# Antibody Fv variants against a BON domain-containing protein

The target, a BON domain-containing protein from Planctomycetia: MNACDIFTTEPTTVLTSSPLPQLRRLSVTTTDHEVVITGRVTSYYMKQLAQESIRSVLGTRRLLNHVEVCPN

The starting Fv: VH: QITLKESGPTLVKPTQTLTLTCTFSGFSLSTTFINVSWIRQPPGKALEWLASINSYDDWANNPSLKSRLTVTKDTSKNQVVLTMTNMDPVDTATYYCARTRASIYVPAYTDVWGQGTLVTVSS VL: DIQMTQSPSSLSTSVGDRVTITCRASQGIDDELAWYQQKPGKAPKLLIYAASSLQSGVASRFSGSGSGTDFTFTISSLQPEDVATYFCQQAFVDQLTFGQGTKLEIK

This is the structural model for those sequences.
Amino acid sequence: MNACDIFTTEPTTVLTSSPLPQLRRLSVTTTDHEVVITGRVTSYYMKQLAQESIRSVLGTRRLLNHVEVCPN
Amino acid sequence: QITLKESGPTLVKPTQTLTLTCTFSGFSLSTTFINVSWIRQPPGKALEWLASINSYDDWANNPSLKSRLTVTKDTSKNQVVLTMTNMDPVDTATYYCARTRASIYVPAYTDVWGQGTLVTVSS
Amino acid sequence: DIQMTQSPSSLSTSVGDRVTITCRASQGIDDELAWYQQKPGKAPKLLIYAASSLQSGVASRFSGSGSGTDFTFTISSLQPEDVATYFCQQAFVDQLTFGQGTKLEIK
């Protein structure tokens, strides 16, 4: 058993349950040591919101925000 | 109480450079999810966004005006400065600075506006 | 960029009437739209954010709805103090754009 088994909310669930449609379309890859967010959003606000939405469930893992900002 | 106030010249001659300062209080640009935006409104016309700057030194500007605009900040003075080169009579407008914010639950919106300053460009 | 087309451009109606103003985005913007009121000589005032959320301190006769490309702003019962220009704004991209506005008058 590792520390990931004690989390009450998974990083992927935080994004898929977000009230923000752009965040619900993002992808999360989770390992014992990292959470990586990927996908596309249209503004720097949305990229920052994705990161901060995950922060509370991150635990000791490192967050890598690989979301691309593509306004068009 | 959150306030923003625009200051600078109200009359500029064609070809001159306009410098406007936005001084704000009640919030800091070091806060996440906060931008200060510059927006103008020619008399009787629609609002036009000029530029925005955030706590991470990221800034964006209107592509149609990109070569003419510079935005800088002084976080310790709660100031944002807009510089716009090669002014023309069509740039006559009321210039606003405003706070744009978001949260993890709510997308971005502009919630507080400065009073605005009319800048007239004429020879 | 994202163009915001607002209609009607002007409207004259009576106190107590229901007022409806529409805003159409040139592409989908989810719910990332705000509505503002601007009185002559004054700065804009935020009324509605996230398409339908009422800003704190704003009268409940104001409302918004819509998502995607088509948005509606409503005043349920027009009051004399509501004479102003109303406009929408998208924040879906960092390059903010505004509707041209609807000038509302009382006849």

The site combines helical residues (P21, Q22, Y44, Y45, M46, Q48, L49, E52, S53) with loop residues (P19, L20, T42, S43, V69, P71). VH mainly covers the stretch from Y45 to E52, while VL reaches P21, Q22, T42 to Y44, and P71.

Binder residues are marked VH or VL and numbered sequentially along each chain; unmarked residues belong to the target. Each trial is compared with the reference, the best design so far. However plausible, all structures and binding effects here are predictions, not measurements.

## VH N54→T + Y56→N

What happens when CDR-H2 trades an amide for threonine and a ring for an amide? The pair is predicted to improve binding. VH Y56 packs against Q48, which VH N56 only grazes, while VH T54 gains a faint contact with Y44. The ring therefore seems dispensable, though neither mutation can be credited alone. Both enter the reference.

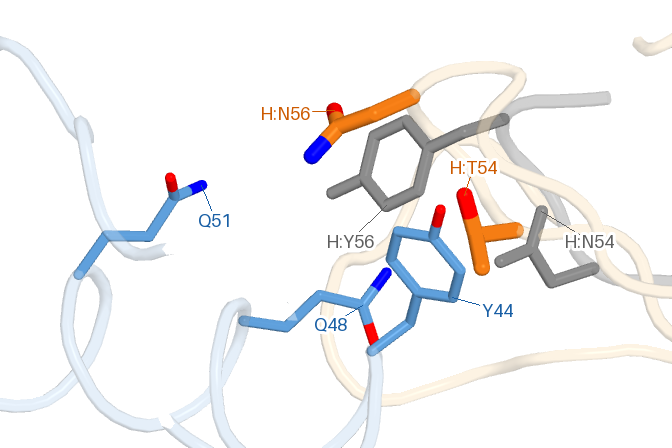
VH N54→T + Y56→N beside Y44, Q48 and Q51, with old side chains gray, new ones orange and target residues blue. These views use one predicted model apiece and draw its polar contacts as dashes; a bond that most other predictions lack is treated as absent in the text.

## VH S103→R

How does a long, positive side chain fare here in CDR-H3? It scores below the reference. VH S103 lightly brushes L20 and L49, and the arginine variant cannot be placed reliably. Bulk and charge may be awkward beside these leucines, so serine stays.

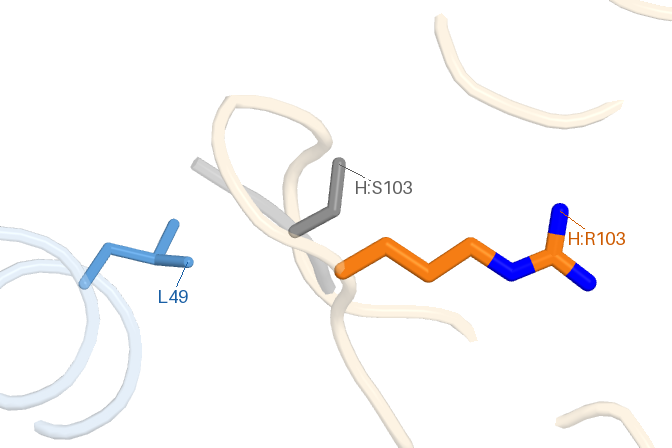
VH S103→R beside target L49.

## VH W59→K + V106→T

What follows from making both CDR-H2 and CDR-H3 more polar? Predicted binding is about the same, and the reference stands. Neither residue at VH 59 holds a steady target contact, and VH T106 skims L20 and L49 just as the similarly shaped valine does. Such marginal involvement probably explains the tolerance.

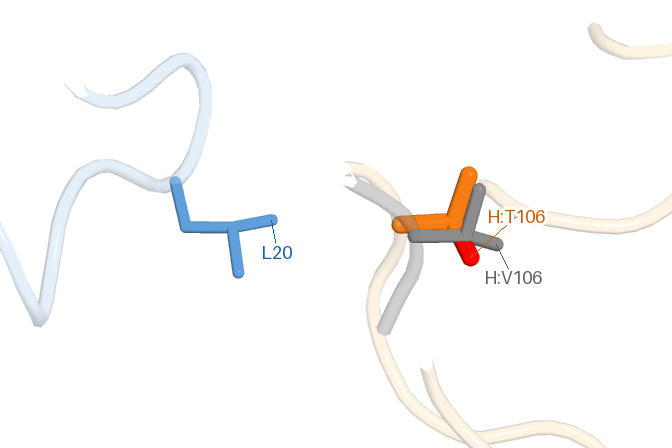
VH V106→T near target L20.

## VH N35→L

What if this CDR-H1 amide becomes a hydrocarbon of similar size? The modelled interaction gets much weaker. VH N35 packs against Y45 and hydrogen-bonds to it. The variant has no dependable bound structure, but leucine's side chain cannot form that bond, a likely cost. Asparagine is kept.

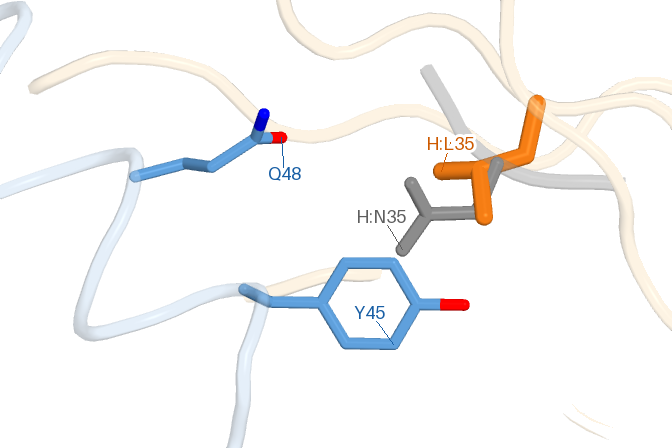
VH N35→L with target Y45 and Q48.

## VL F92→L

How does CDR-L3 respond to an aliphatic side chain in place of a ring? The mutation is predicted to impair binding severely and is dropped. VL F92 rests against T42 and forms a backbone hydrogen bond with it; with leucine, the binding geometry is uncertain. The broad, flat ring may supply packing that a smaller, branched group cannot.

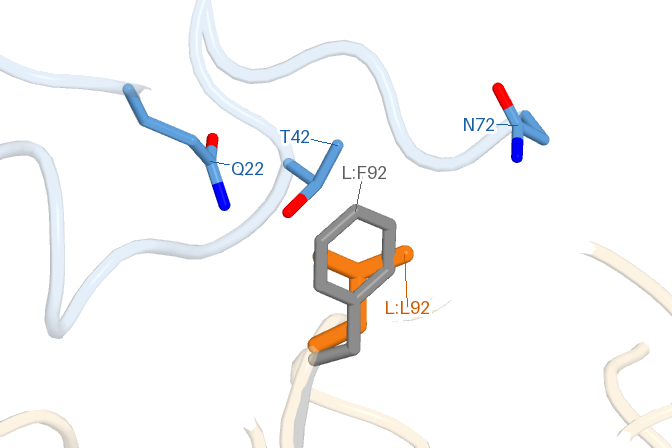
VL F92→L among target Q22, T42 and N72.

## VL F92→L + V93→S

What does the same leucine do with a serine next door? This variant scores far below the reference and has no reliable placement. Besides altering the residue facing T42, it puts a small polar group where VL V93 packs against P71. Leucine alone is already very costly, so the serine's effect is unclear. Neither is kept.

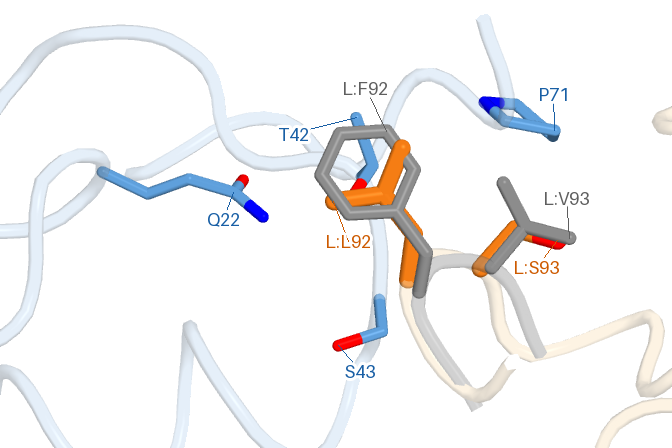
VL F92→L + V93→S with target Q22, T42, S43 and P71.

## VH S55→Q + D58→W

What comes of enlarging two CDR-H2 side chains? The pair is predicted to destabilize the complex greatly and is set aside. VH S55 has no lasting target contact, whereas VH D58 lies against Y44. Tryptophan might crowd that tyrosine, but the variant's position is unresolved and glutamine could contribute.

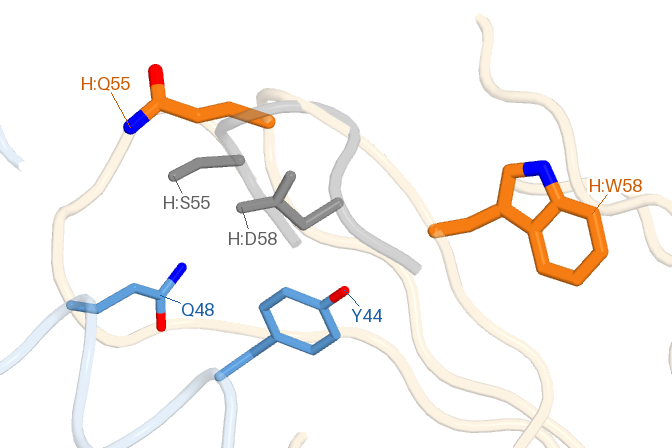
VH S55→Q + D58→W laid onto the reference pose, near Y44 and Q48.

## VH T100→D

How does a negative charge fare near the start of CDR-H3? The modelled interaction is essentially unchanged. VH T100 packs against Y45, while aspartate hardly reaches it. This particular contact seems to contribute little, or its loss is offset in a way the contacts do not show. Threonine remains.

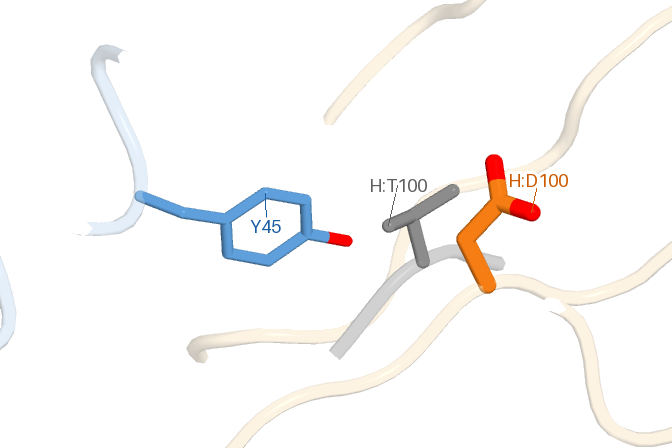
VH T100→D next to target Y45.

## VH T32→K + P107→V

What if CDR-H1 gains a lysine while CDR-H3 exchanges proline for valine? Together they are predicted to weaken binding sharply. VH T32 packs against E52, and VH P107 grazes L20 and M46. Lysine could in principle pair with E52, but no trustworthy structure supports that. Losing proline might also loosen CDR-H3. The reference keeps both original residues.

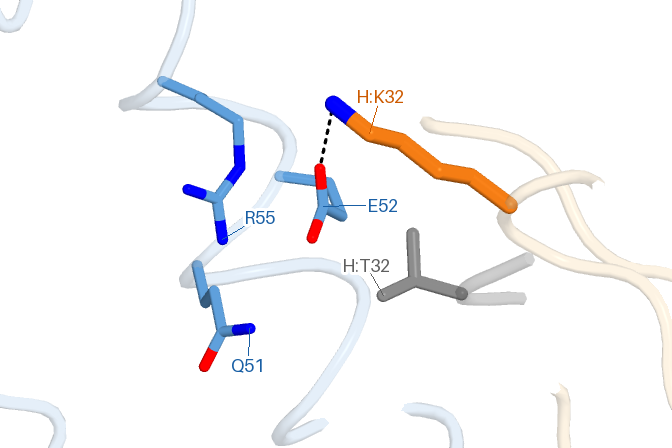
VH T32→K with target Q51, E52 and R55.

## VH I104→W

What does a much larger hydrophobic group do in the middle of CDR-H3? It is predicted to impair binding, so isoleucine stays. Both side chains pack against E52 and S53, leaving the difference unexplained by the contacts. The extra bulk brings no new partner.

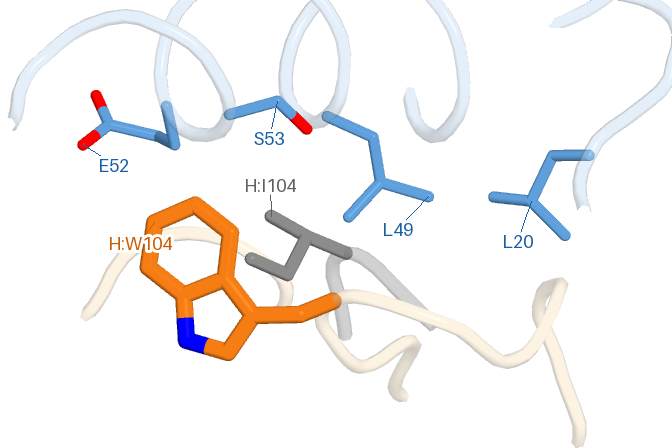
VH I104→W among target L20, L49, E52 and S53.

## VH D58→L + V106→I

How does extra hydrocarbon in CDR-H2 and CDR-H3 affect the design? It scores far below the reference and is discarded. VH D58 packs against Y44 and VH V106 skims L20 and L49, but their replacements cannot be located with confidence. Both trials replacing VH D58 fare badly, suggesting that aspartate suits this spot, although neither isolates it.

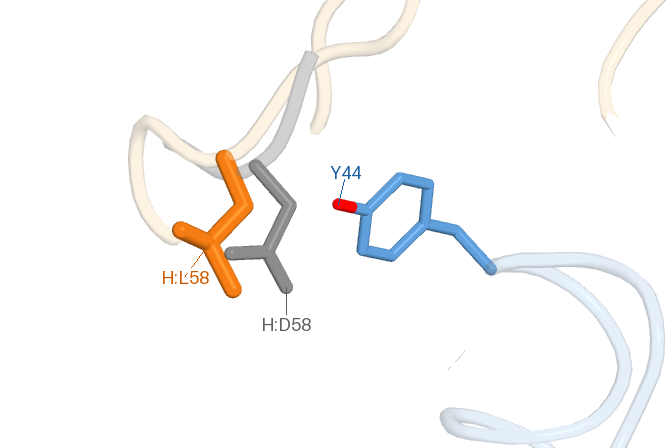
VH D58→L superimposed on the reference pose, beside Y44.

## VH S103→W + I104→S

What happens when bulk shifts one position along CDR-H3? The modelled interaction becomes far weaker, with no settled binding arrangement. Tryptophan replaces a serine close to L20 and L49, while serine replaces the isoleucine lying against E52 and S53. Crowding, lost packing or both could be responsible. The reference is unchanged.

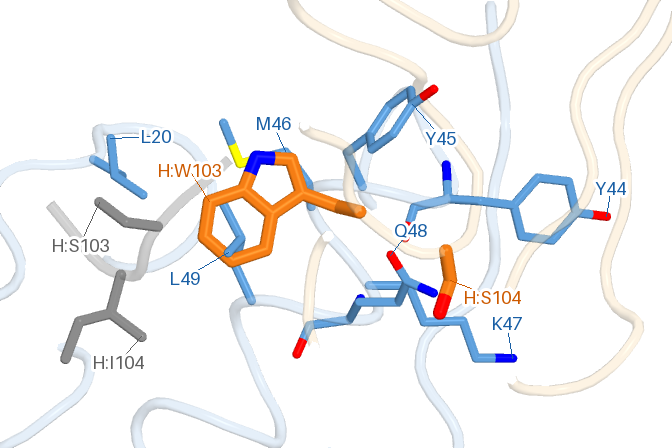
VH S103→W + I104→S laid onto the reference pose, with L20 and Y44 through L49.

## VH N35→D

What if the CDR-H1 amide becomes a carboxylate of nearly identical shape? The mutation is predicted to destabilize the complex severely and is not retained. VH N35 hydrogen-bonds to Y45, and the variant's contacts are uncertain. Aspartate can still accept a hydrogen bond, so the cost may lie in burying a charge or losing the amide's donor.

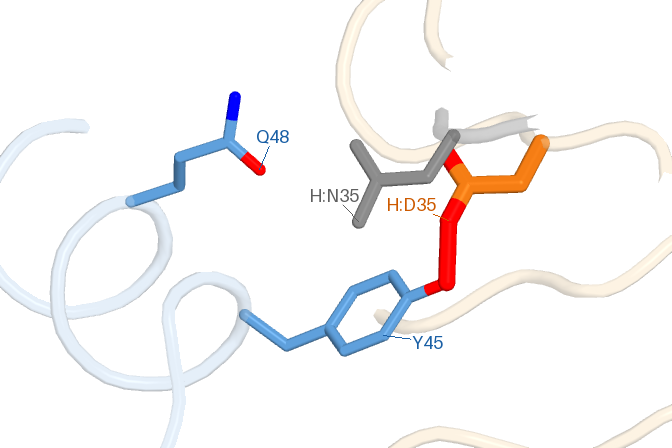
VH N35→D with target Y45 and Q48.

## VH I104→M + VL D94→W

How do a flexible methionine in CDR-H3 and a tryptophan in CDR-L3 fare together? They are predicted to weaken binding greatly, and neither is adopted. VH I104 packs against E52 and S53; VL D94 contacts S43 and Y44 and hydrogen-bonds to the Y44 backbone. The variant gives no clear pose. Tryptophan lacks aspartate's acceptor oxygens, a plausible cost, though methionine may share responsibility.

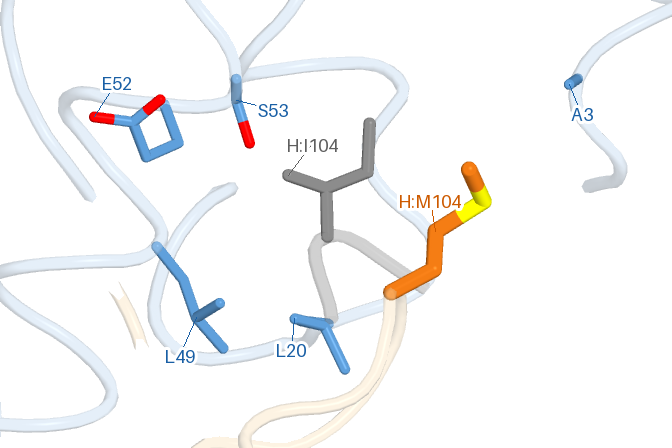
VH I104→M overlaid on the reference pose, with L20, L49, E52 and S53.

## VH T32→P + F33→L

What do proline and leucine bring to adjacent CDR-H1 positions? The pair is predicted to strengthen binding and joins the reference. VH P32 preserves threonine's contact with E52. VH L33 keeps phenylalanine's packing against L49 and E52, and adds both packing and a backbone hydrogen bond with Q48. A stiffer loop with a smaller hydrophobic group may settle closer to the helix, but the credit is shared.

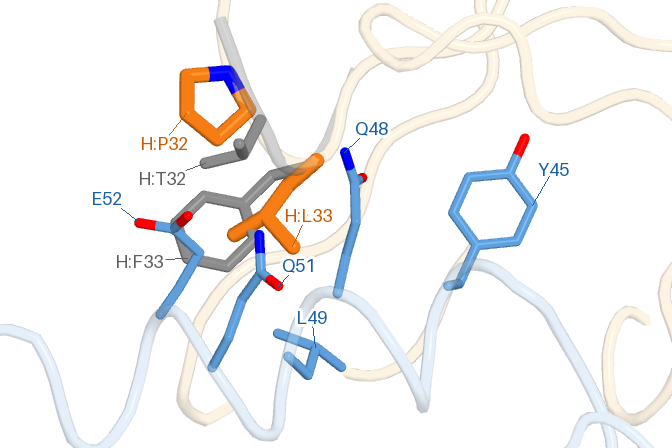
VH T32→P + F33→L with target Y45, Q48, L49, Q51 and E52.

## VH N35→D + VL E32→D

How does aspartate fare in the revised CDR-H1, alongside a shorter acid in CDR-L1? The variant scores below the reference and is dropped. Where VH N35 engages Y45, VH D35 packs against and hydrogen-bonds to both Y44 and Y45, and VH T54 gains packing on Y44. However, VL D32 loses glutamate's hydrogen bond to Q22 and merely brushes M46. Its shorter reach, or the charge at VH 35, may outweigh the added contacts.

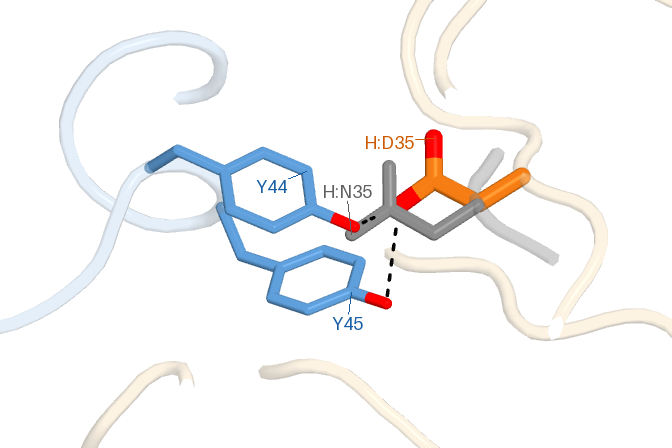
VH N35→D beside target Y44 and Y45.

## VH Y105→P + VL F92→L

What if aromatic residues in CDR-H3 and CDR-L3 become proline and leucine? The modelled interaction gets much weaker, so the reference holds. VH P105 packs against P19, as tyrosine does. VL L92 retains the backbone hydrogen bond to T42 but loses the packing, and the bond between VL E32 and Q22 disappears. This fits the earlier leucine results and leaves proline's own effect unknown.

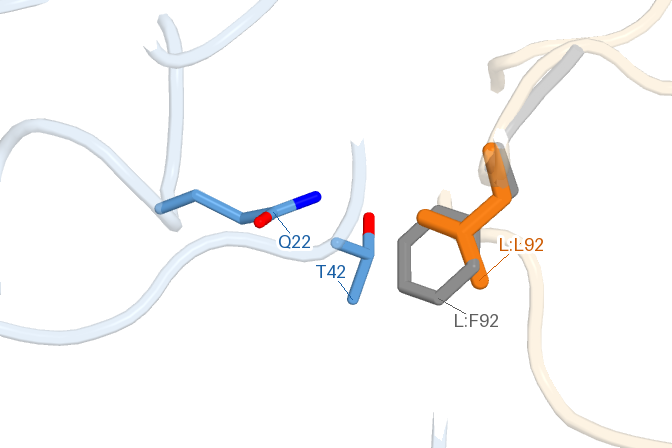
VL F92→L beside target Q22 and T42.

## VH Y105→G

What follows from removing this CDR-H3 side chain entirely? The mutation is predicted to improve binding greatly and enters the reference. Tyrosine packs against P19, whereas glycine only grazes P19 and L20; elsewhere, VL D30 gains packing against P21. Less bulk or greater backbone freedom may let the Fv seat better, since the local contacts alone do not explain the gain.

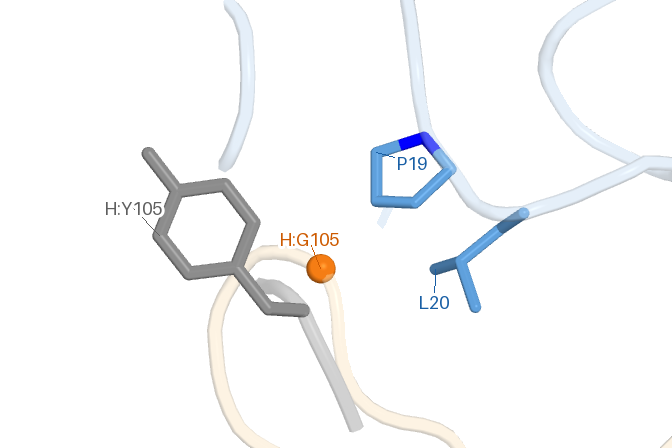
VH Y105→G near target P19 and L20.

## The resulting design: VH T32→P + F33→L + N54→T + Y56→N + Y105→G

The best design in the series: VH: QITLKESGPTLVKPTQTLTLTCTFSGFSLSTPLINVSWIRQPPGKALEWLASITSNDDWANNPSLKSRLTVTKDTSKNQVVLTMTNMDPVDTATYYCARTRASIGVPAYTDVWGQGTLVTVSS VL: DIQMTQSPSSLSTSVGDRVTITCRASQGIDDELAWYQQKPGKAPKLLIYAASSLQSGVASRFSGSGSGTDFTFTISSLQPEDVATYFCQQAFVDQLTFGQGTKLEIK

It scores far above the starting Fv, and its interface is predicted with confidence. VL is unchanged.

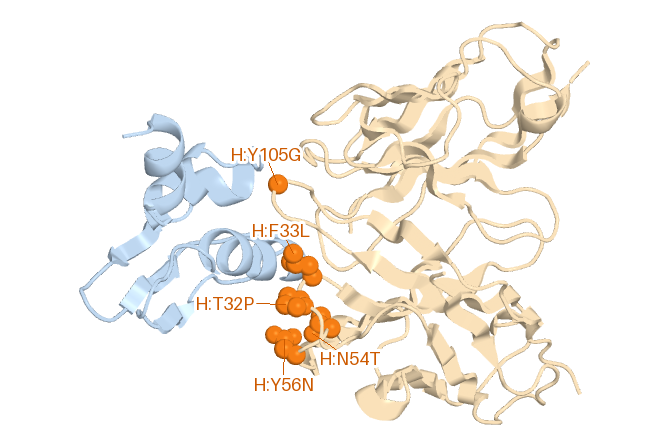
The whole final complex, with the target pale blue, the binder pale orange and side chains that differ from the start as orange spheres.

## What this target wants from a binder

Around Y45, the predictions favor a neutral, hydrogen-bonding amide at VH 35, with compact VH T100 and A108 packing alongside. Along Q48, L49 and E52, they favor the VH P32 and L33 pair, accompanied by modest hydrophobic groups at VH A102 and I104. Near P19 and L20, they prefer glycine to tyrosine at VH 105, with VH P107 resting against L20.

On the VL side, the favored design offers an aromatic VL F92 to Q22 and T42, a VL E32 long enough to hydrogen-bond to Q22, and a hydrophobic VL V93 to P71. Short acidic side chains at VL D94 and VH D58 meet Y44. Of these, only VL F92 is tested alone, so the other preferences are less certain.

The predictions argue against leucine or aspartate at VH 35, leucine at VL 92, and large replacements at VH 103 or 104. Overall, they favor moderately sized side chains and preserved hydrogen bonds over added bulk.